User: What chemical problem does this site on penicillin-binding protein 1C from Enterobacteriaceae pose for an antibody Fv?

Target: MPAASDHCPPLQGNDAAPLMLSGVRDGAVIRQLPGQENVTLPVSTTGGKGRRWWFLNGEPVNGENNRLSLLLNIAGRYQLVVMDESGLVAAVNFELIR

Starting design: VH: QVQLQESGPGLVKPSQTLSLTCSFSGFSLNTEDIMVGWIRQPSGKGLEWLAYIASNVPDGYNPSLKSRLTISKDTSKNQVSLKITSVTAADTAVYFCARSNLIGIGYWGQGTLVTVSS VL: DIQMTQSTSSLSASVGDRVTITCRASQRINNYLAWYQQKPGKAVKLLIYYASTLQSGVPSRFSGSGSGTDYTLTISSLQQEDFATYFCQQSQLLPFTFGQGTKLEIK

A model of the two together, with the target as the first chain:
Amino acid sequence: MPAASDHCPPLQGNDAAPLMLSGVRDGAVIRQLPGQENVTLPVSTTGGKGRRWWFLNGEPVNGENNRLSLLLNIAGRYQLVVMDESGLVAAVNFELIR
Amino acid sequence: QVQLQESGPGLVKPSQTLSLTCSFSGFSLNTEDIMVGWIRQPSGKGLEWLAYIASNVPDGYNPSLKSRLTISKDTSKNQVSLKITSVTAADTAVYFCARSNLIGIGYWGQGTLVTVSS
Amino acid sequence: DIQMTQSTSSLSASVGDRVTITCRASQRINNYLAWYQQKPGKAVKLLIYYASTLQSGVPSRFSGSGSGTDYTLTISSLQQEDFATYFCQQSQLLPFTFGQGTKLEIK
Repeated sequence: MPAASDHCPPLQGNDAAPLMLSGVRDGAVIRQLPGQENVTLPVSTTGGKGRRWWFLNGEPVNGENNRLSLLLNIAGRYQLVVMDESGLVAAVNFELIR
Repeated sequence: QVQLQESGPGLVKPSQTLSLTCSFSGFSLNTEDIMVGWIRQPSGKGLEWLAYIASNVPDGYNPSLKSRLTISKDTSKNQVSLKITSVTAADTAVYFCARSNLIGIGYWGQGTLVTVSS
Repeated sequence: DIQMTQSTSSLSASVGDRVTITCRASQRINNYLAWYQQKPGKAVKLLIYYASTLQSGVPSRFSGSGSGTDYTLTISSLQQEDFATYFCQQSQLLPFTFGQGTKLEIK
């Protein structure tokens, strides 16, 4: 390929290791103990490449690159989605119960 | 209610630049994981994602077409625009504007036909 | 780039039939798959996302299943309004890619 030409298509297969979430499994049910105002859920990614963008139920949440500490205080269903710099997406659905 | 409407030239001559505008309502492009993008469909053929633009994730382009595509937004006017340079007959298609998130494409416009012909 | 294949381009059926449409990905997509319905002159409609989650307002006769690379859309009892073209789409890797479509026609 010529060096960095705007007219060349990117030479890209997606060779990155699959982007995966750790710290919560898809379908997990997490119990909020009586009197507990917040549940803290540490999550991270493995695989993937570069920067991450994190979303909880569609809302951006601040992580530190491949790590995120979720603070949950409302029972219900949650979807956590992360995207990496190459455009890989990973998601988990979980539930917080009383 | 979420609505998207495409506006385009209808007819474009080969080698010219095709310009499309999507006007949308019922949401803002400056929050959440919302993206607005362009998908095209040549007559009797499948759907081809062209580009998307967002405020909370990086913009993206179809790699096979990237050198010919420019997507831009005007969030104050709730508009997204696409330009396709150096068009040929292969660019004749119905062009859809759509709102998507990272999981799926929930809202589609009605589409606008663009024909590339001498 | 993840290629999506719908091996059947056209499928004939009658009202009341159970119909299955298949879609295959060129690599594992971990249930990041959506199904769409397209009718002439109408906006494309999202039916199913995340392989099996039914979009709000979509009739319960539509269902999705599958995993890994192989996914299916099922219409349990075909209605007159279900004759349309159906596309799958992967959401594992942006930009999204689509299957070629399966046109469901009246027998």

Expert: The binder has to cover exposed aromatic and aliphatic side chains on the target's strands while accommodating backbone polar groups and acidic loops nearby. The target's Trp53, Phe55, Val81, Met83 and Val89 supply nonpolar surface, and its Asp26 and Glu59 carry negative charge. Numbering runs sequentially along each chain, with no antibody scheme. Every structure and binding effect described here is computed, not measured.

User: What would you expect light L94D to do to binding?

Expert: Probably weaken it, according to the prediction. Light Leu94, in CDR-L3, shares a backbone hydrogen bond with target Gly87. The aspartate candidate cannot be placed reliably, so its contacts are unknown, though a charge may be costly beside this nonpolar surface. The starting design remains the running best.

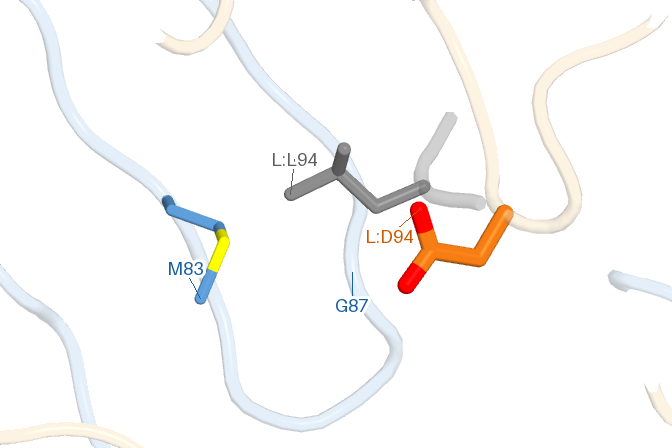
Light L94D laid onto the earlier pose, with the old side chain gray, the new one orange, and target Met83 and Gly87 blue. Each close-up shows one of several predicted models, with close polar atoms joined by dashes; the text counts only contacts that most of the models share.

User: Does heavy I103L gain or lose affinity?

Expert: It gains predicted affinity and becomes the running best. In CDR-H3, heavy Ile103 rests against target Gln79 and Val81, whereas leucine meets target Ala91. The two side chains are equal in size, so moving the branch away from the backbone presumably improves the fit.

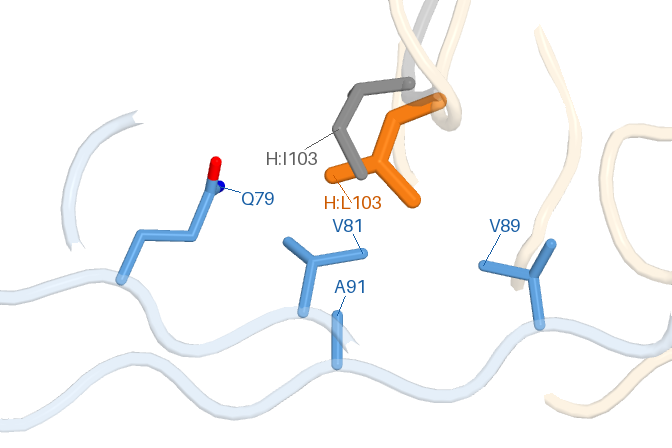
Heavy I103L with target Gln79, Val81, Val89 and Ala91.

User: Is heavy N56D worth synthesizing for tighter binding?

Expert: No, it is predicted to bind far worse. Heavy Asn56, in CDR-H2, lies against target Phe55, and the candidate has no dependable pose. Aspartate has nearly the same shape, which suggests that the trouble is a negative charge against the aromatic ring.

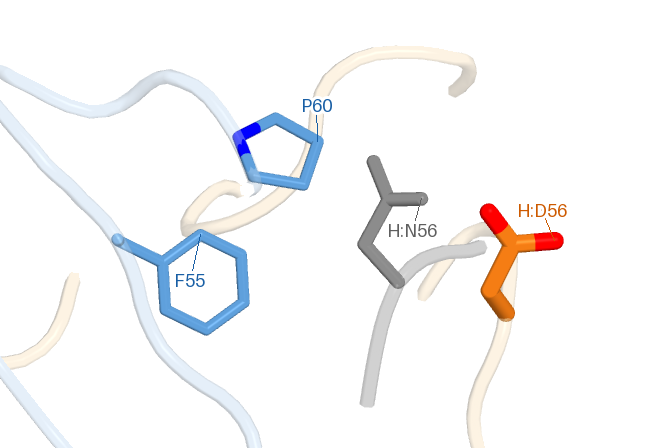
Heavy N56D laid onto the earlier pose, with target Phe55 and Pro60.

User: Could heavy E32G weaken the interaction?

Expert: Unlikely; it is predicted to strengthen it. Heavy Glu32, in CDR-H1, contacts target Gly58 but sits near the like charge of target Glu59. Glycine only grazes target Phe55, Gly58 and Pro60, so relief of repulsion is the likely benefit. The running best now carries heavy E32G and I103L.

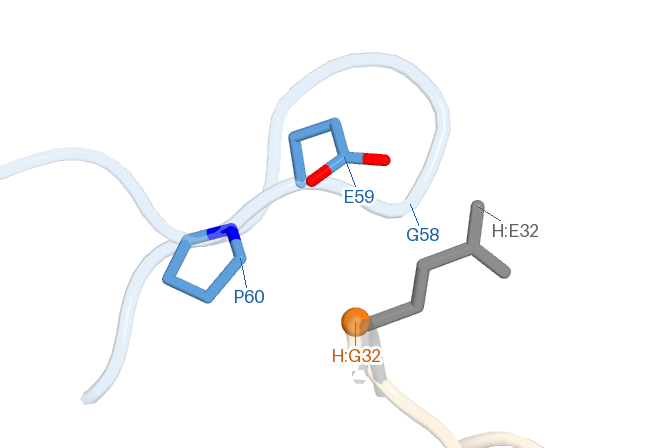
Heavy E32G with target Gly58, Glu59 and Pro60.

User: What should heavy D33N do to binding strength?

Expert: Weaken it greatly, by the prediction. Heavy Asp33 contacts target Phe55 and Gly58, with a backbone hydrogen bond to the latter. Asparagine keeps the bond and the ring contact but loses the packing on target Gly58, while light Tyr32 gains contact with target Val89. These small shifts do not explain so large a loss.

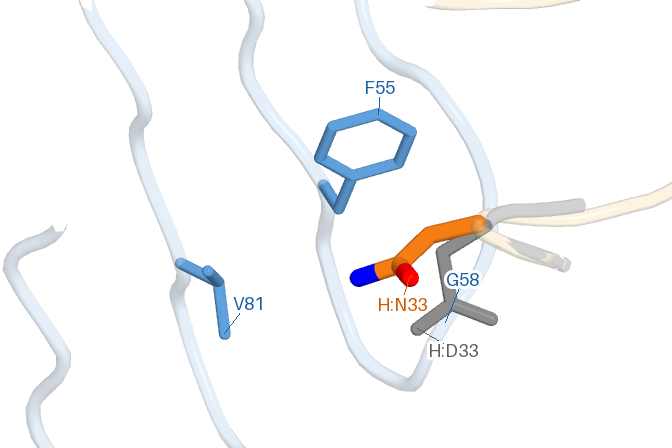
Heavy D33N with target Phe55, Gly58 and Val81.

User: Tell me whether light S91V gains or loses affinity.

Expert: It loses a great deal of predicted affinity. Light Ser91, in CDR-L3, only brushes target Val89, and the valine candidate yields no trustworthy pose. A nonpolar side chain branching next to the backbone might disturb the loop, but the contacts cannot establish that.

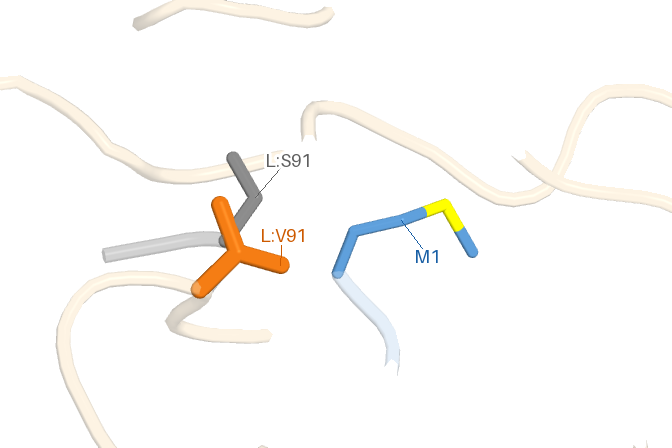
Light S91V with target Met1.

User: If I want tighter binding, is heavy N56Y worth making?

Expert: Probably not; predicted binding looks unchanged. Heavy Asn56 touches target Phe55 and Pro60 in the running best. Tyrosine keeps both contacts and adds a hydrogen bond from its backbone to target Trp53, without evident benefit, so asparagine stays.

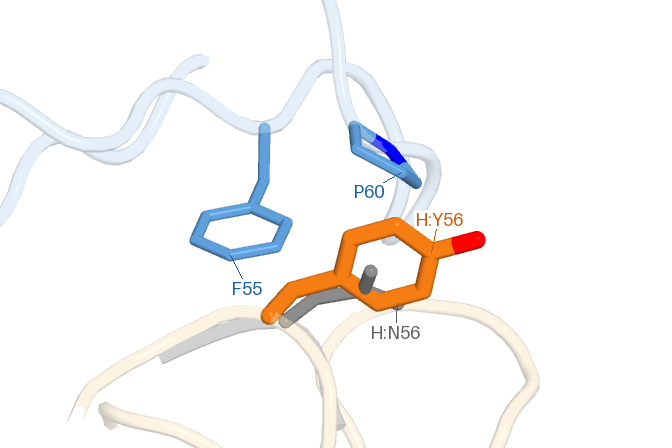
Heavy N56Y with target Phe55 and Pro60.

User: Could heavy V57Q weaken the interaction?

Expert: Yes, it is expected to weaken it severely. Heavy Val57, in CDR-H2, nestles against target Trp53, Phe55 and Met83. The glutamine candidate cannot be positioned with confidence. Its longer, polar side chain would plausibly give up water in this hydrophobic patch without finding replacement hydrogen bonds.

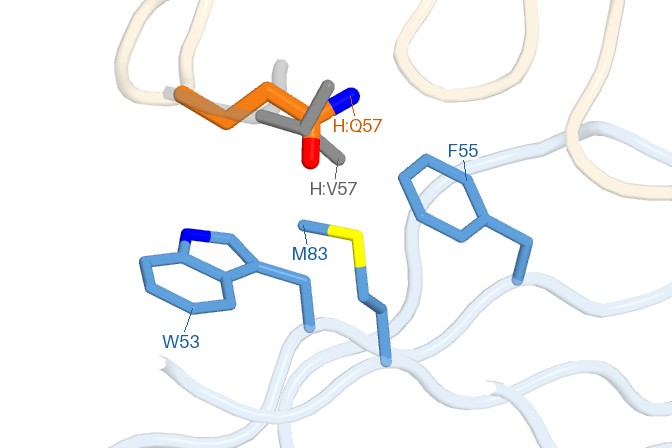
Heavy V57Q laid onto the earlier pose, with target Trp53, Phe55 and Met83.

User: What would you expect from light Y32L?

Expert: Much stronger predicted binding. Light Tyr32, in CDR-L1, lies on target Ala90 and Ala91 and hydrogen bonds to the latter's backbone. Leucine gives that up for contact with target Val89.

Other contacts shift too. Heavy Leu103 moves from target Ala91 to Gln79, light Tyr50 picks up target Ala91, and packing on target Gly87 passes from light Leu93 to light Leu94. A slimmer nonpolar side chain may let several loops settle better, outweighing the lost hydrogen bond. This mutation joins the two heavy-chain mutations in the running best.

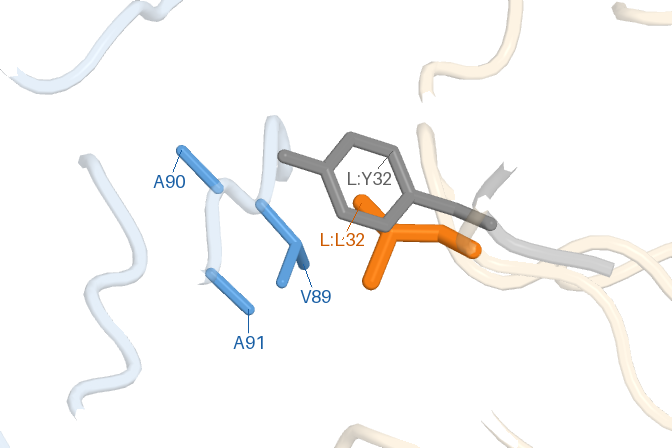
Light Y32L with target Val89, Ala90 and Ala91.

User: Does light S91N gain or lose affinity?

Expert: Neither; computed affinity is about the same. Asparagine, like serine, makes only glancing contact with target Val89. Valine's earlier loss therefore seems to reflect shape or polarity more than added size alone. Serine is kept.

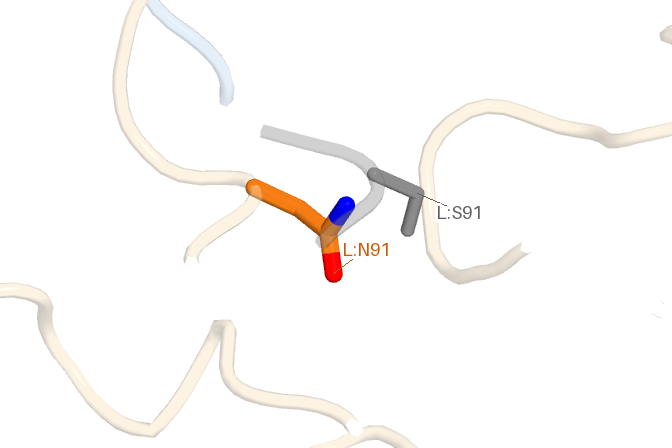
Light S91N, with no target residue near enough to be drawn.

User: Is heavy N56M worth synthesizing to tighten binding?

Expert: Probably not; the prediction hardly moves. Methionine lies against target Phe55 and Pro60 just as asparagine does, suggesting that the amide is dispensable and that extra hydrophobicity adds little. The running best stands.

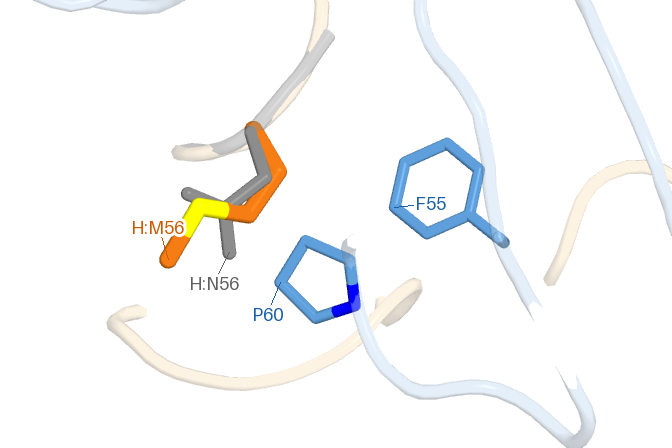
Heavy N56M with target Phe55 and Pro60, the old binder laid onto the new pose.

User: Could light L93E weaken the interaction?

Expert: Unlikely; it is predicted to stay similar. Light Leu93, in CDR-L3, contacts target Leu88, and glutamate does too, although light Gln92 loses a hydrogen bond to the backbone of target Val89. Glutamate's methylenes may supply the contact while its charge stays in water. Leucine remains.

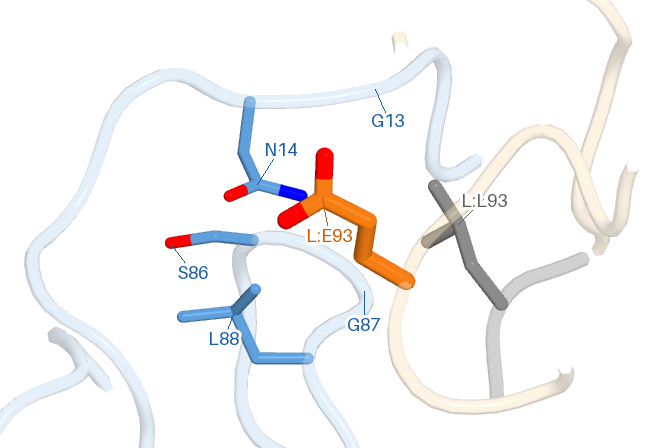
Light L93E with target Gly13, Asn14, Ser86, Gly87 and Leu88.

User: What would light L94K do to binding, if anything?

Expert: It is expected to weaken it. Light Leu94 now presses against target Met83 and Gly87 and shares a backbone hydrogen bond with that glycine. Lysine retains only the packing on the glycine, and light Phe96 loses contact with target Val89. With both charges faring worse here, the position appears to need a nonpolar side chain.

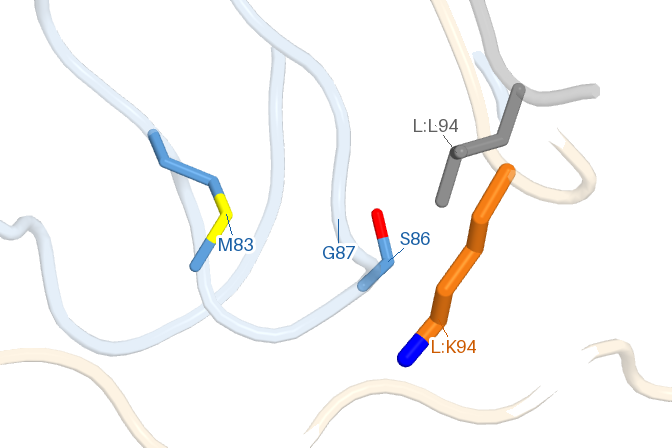
Light L94K with target Met83, Ser86 and Gly87.

User: Tell me whether light Q27R gains or loses affinity.

Expert: Neither; predicted affinity is essentially unchanged. Light Gln27, in CDR-L1, has no persistent target contact, while arginine forms a salt bridge with target Asp15. A peripheral ion pair may barely repay the cost of shedding water and restraining a flexible side chain. Glutamine stays.

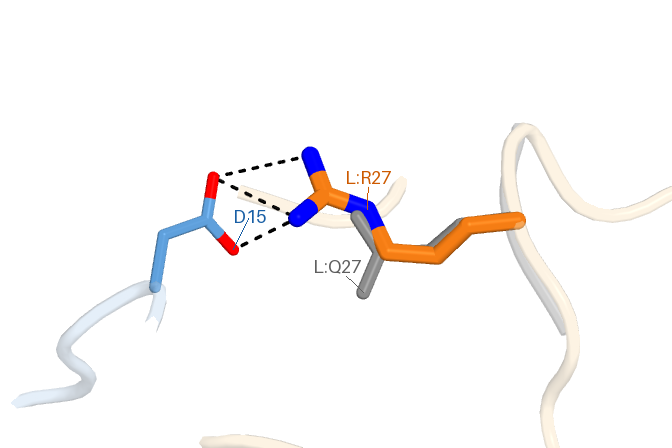
Light Q27R with target Asp15, the old binder laid onto the new pose.

User: Is light L32M worth making for higher affinity?

Expert: Probably not; modelled binding is about level. Methionine keeps leucine's contact with target Val89 and also reaches target Ala91. Either nonaromatic, hydrophobic side chain seems to suit this spot, and the running best retains leucine.

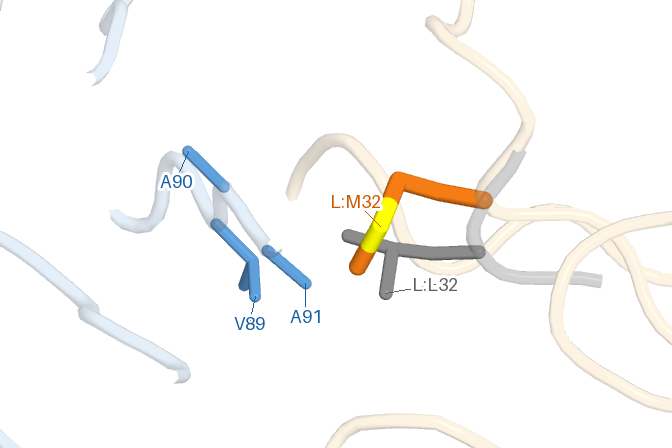
Light L32M with target Val89, Ala90 and Ala91.

User: Could light L93I loosen the interaction?

Expert: Unlikely; computed binding stays similar, and leucine is retained. Both isomers rest against target Leu88. Since glutamate does likewise, this position appears fairly indifferent to side-chain chemistry.

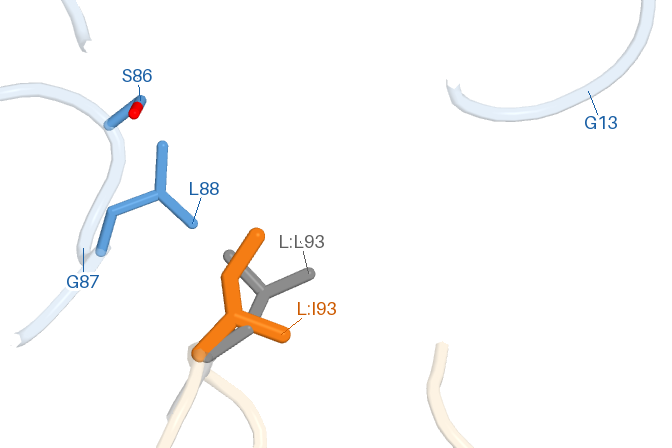
Light L93I with target Gly13, Ser86, Gly87 and Leu88.

User: What would you expect from heavy N56Y now that light Leu32 is present?

Expert: Probably nothing; predicted binding again matches the running best. Tyrosine preserves asparagine's contacts with target Phe55 and Pro60, here without the hydrogen bond to target Trp53. The larger ring apparently fits but adds nothing, and it is not carried forward.

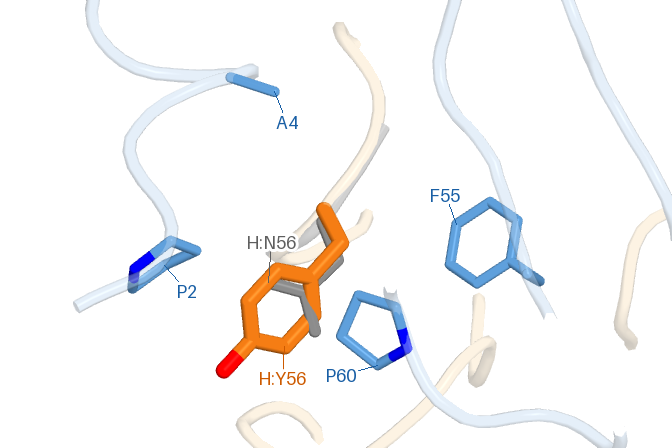
Heavy N56Y with target Pro2, Ala4, Phe55 and Pro60, the old binder laid onto the new pose.

User: Does heavy P58F gain or lose affinity?

Expert: It loses heavily in predicted affinity. Heavy Pro58, in CDR-H2, sits against target Trp53. Phenylalanine keeps that contact and adds target Met83 and Glu85, so lost contacts are not the explanation. Proline's rigid ring may hold the loop in a shape that seats the neighboring heavy Val57.

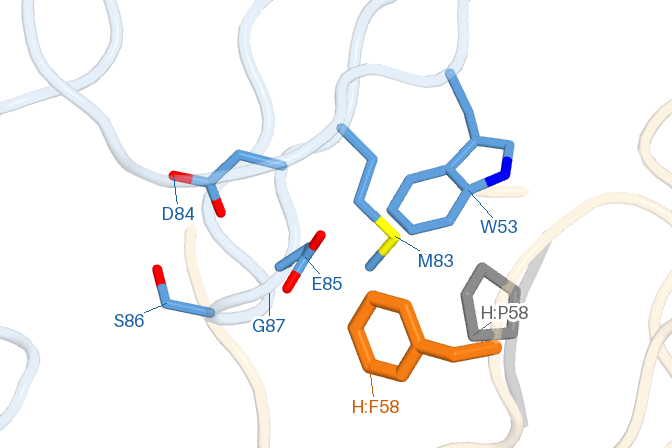
Heavy P58F with target Trp53, Met83, Asp84, Glu85, Ser86 and Gly87.

User: Which candidate is best overall, and what does this target want from a binder?

Expert: The best carries heavy E32G, heavy I103L and light Y32L. It is predicted to bind far better than the start, and its interface is modelled with confidence.

Final design: VH: QVQLQESGPGLVKPSQTLSLTCSFSGFSLNTGDIMVGWIRQPSGKGLEWLAYIASNVPDGYNPSLKSRLTISKDTSKNQVSLKITSVTAADTAVYFCARSNLLGIGYWGQGTLVTVSS VL: DIQMTQSTSSLSASVGDRVTITCRASQRINNLLAWYQQKPGKAVKLLIYYASTLQSGVPSRFSGSGSGTDYTLTISSLQQEDFATYFCQQSQLLPFTFGQGTKLEIK

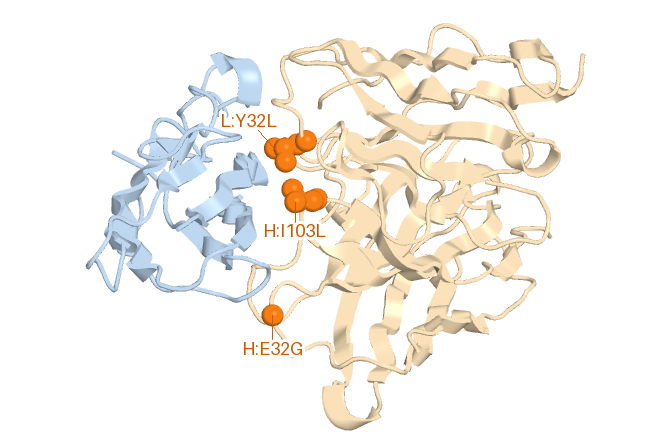
The whole final complex, with the target pale blue, the binder pale orange and side chains that differ from the start as orange spheres.

The predictions favor well-fitted nonpolar side chains over the target's strands. Heavy Val57 and Pro58 cover target Trp53, heavy Leu102 spans target Phe55, Val81, Met83 and Val89, and heavy position 103 prefers leucine to isoleucine. Light position 32 suits leucine or methionine, joining light Phe96 on target Val89, while light Leu94 covers target Met83.

Hydrogen bonds frame this packing. Backbone pairings link heavy Asp33 to target Gly58, light Gln92 to target Val89 and light Leu94 to target Gly87, and light Tyr50 bonds to target Asp26 and Ala91. Heavy position 56 accepts varied neutral residues, light 91 accepts small polar ones, and light 27 and 93 tolerate the substitutions tried.

The predictions disfavor glutamate at heavy 32, aspartate at heavy 56, either charge at light 94 and a polar amide at heavy 57. They also argue against asparagine at heavy 33, valine at light 91, and aromatic bulk at heavy 58 or light 32, even where it offers extra contacts.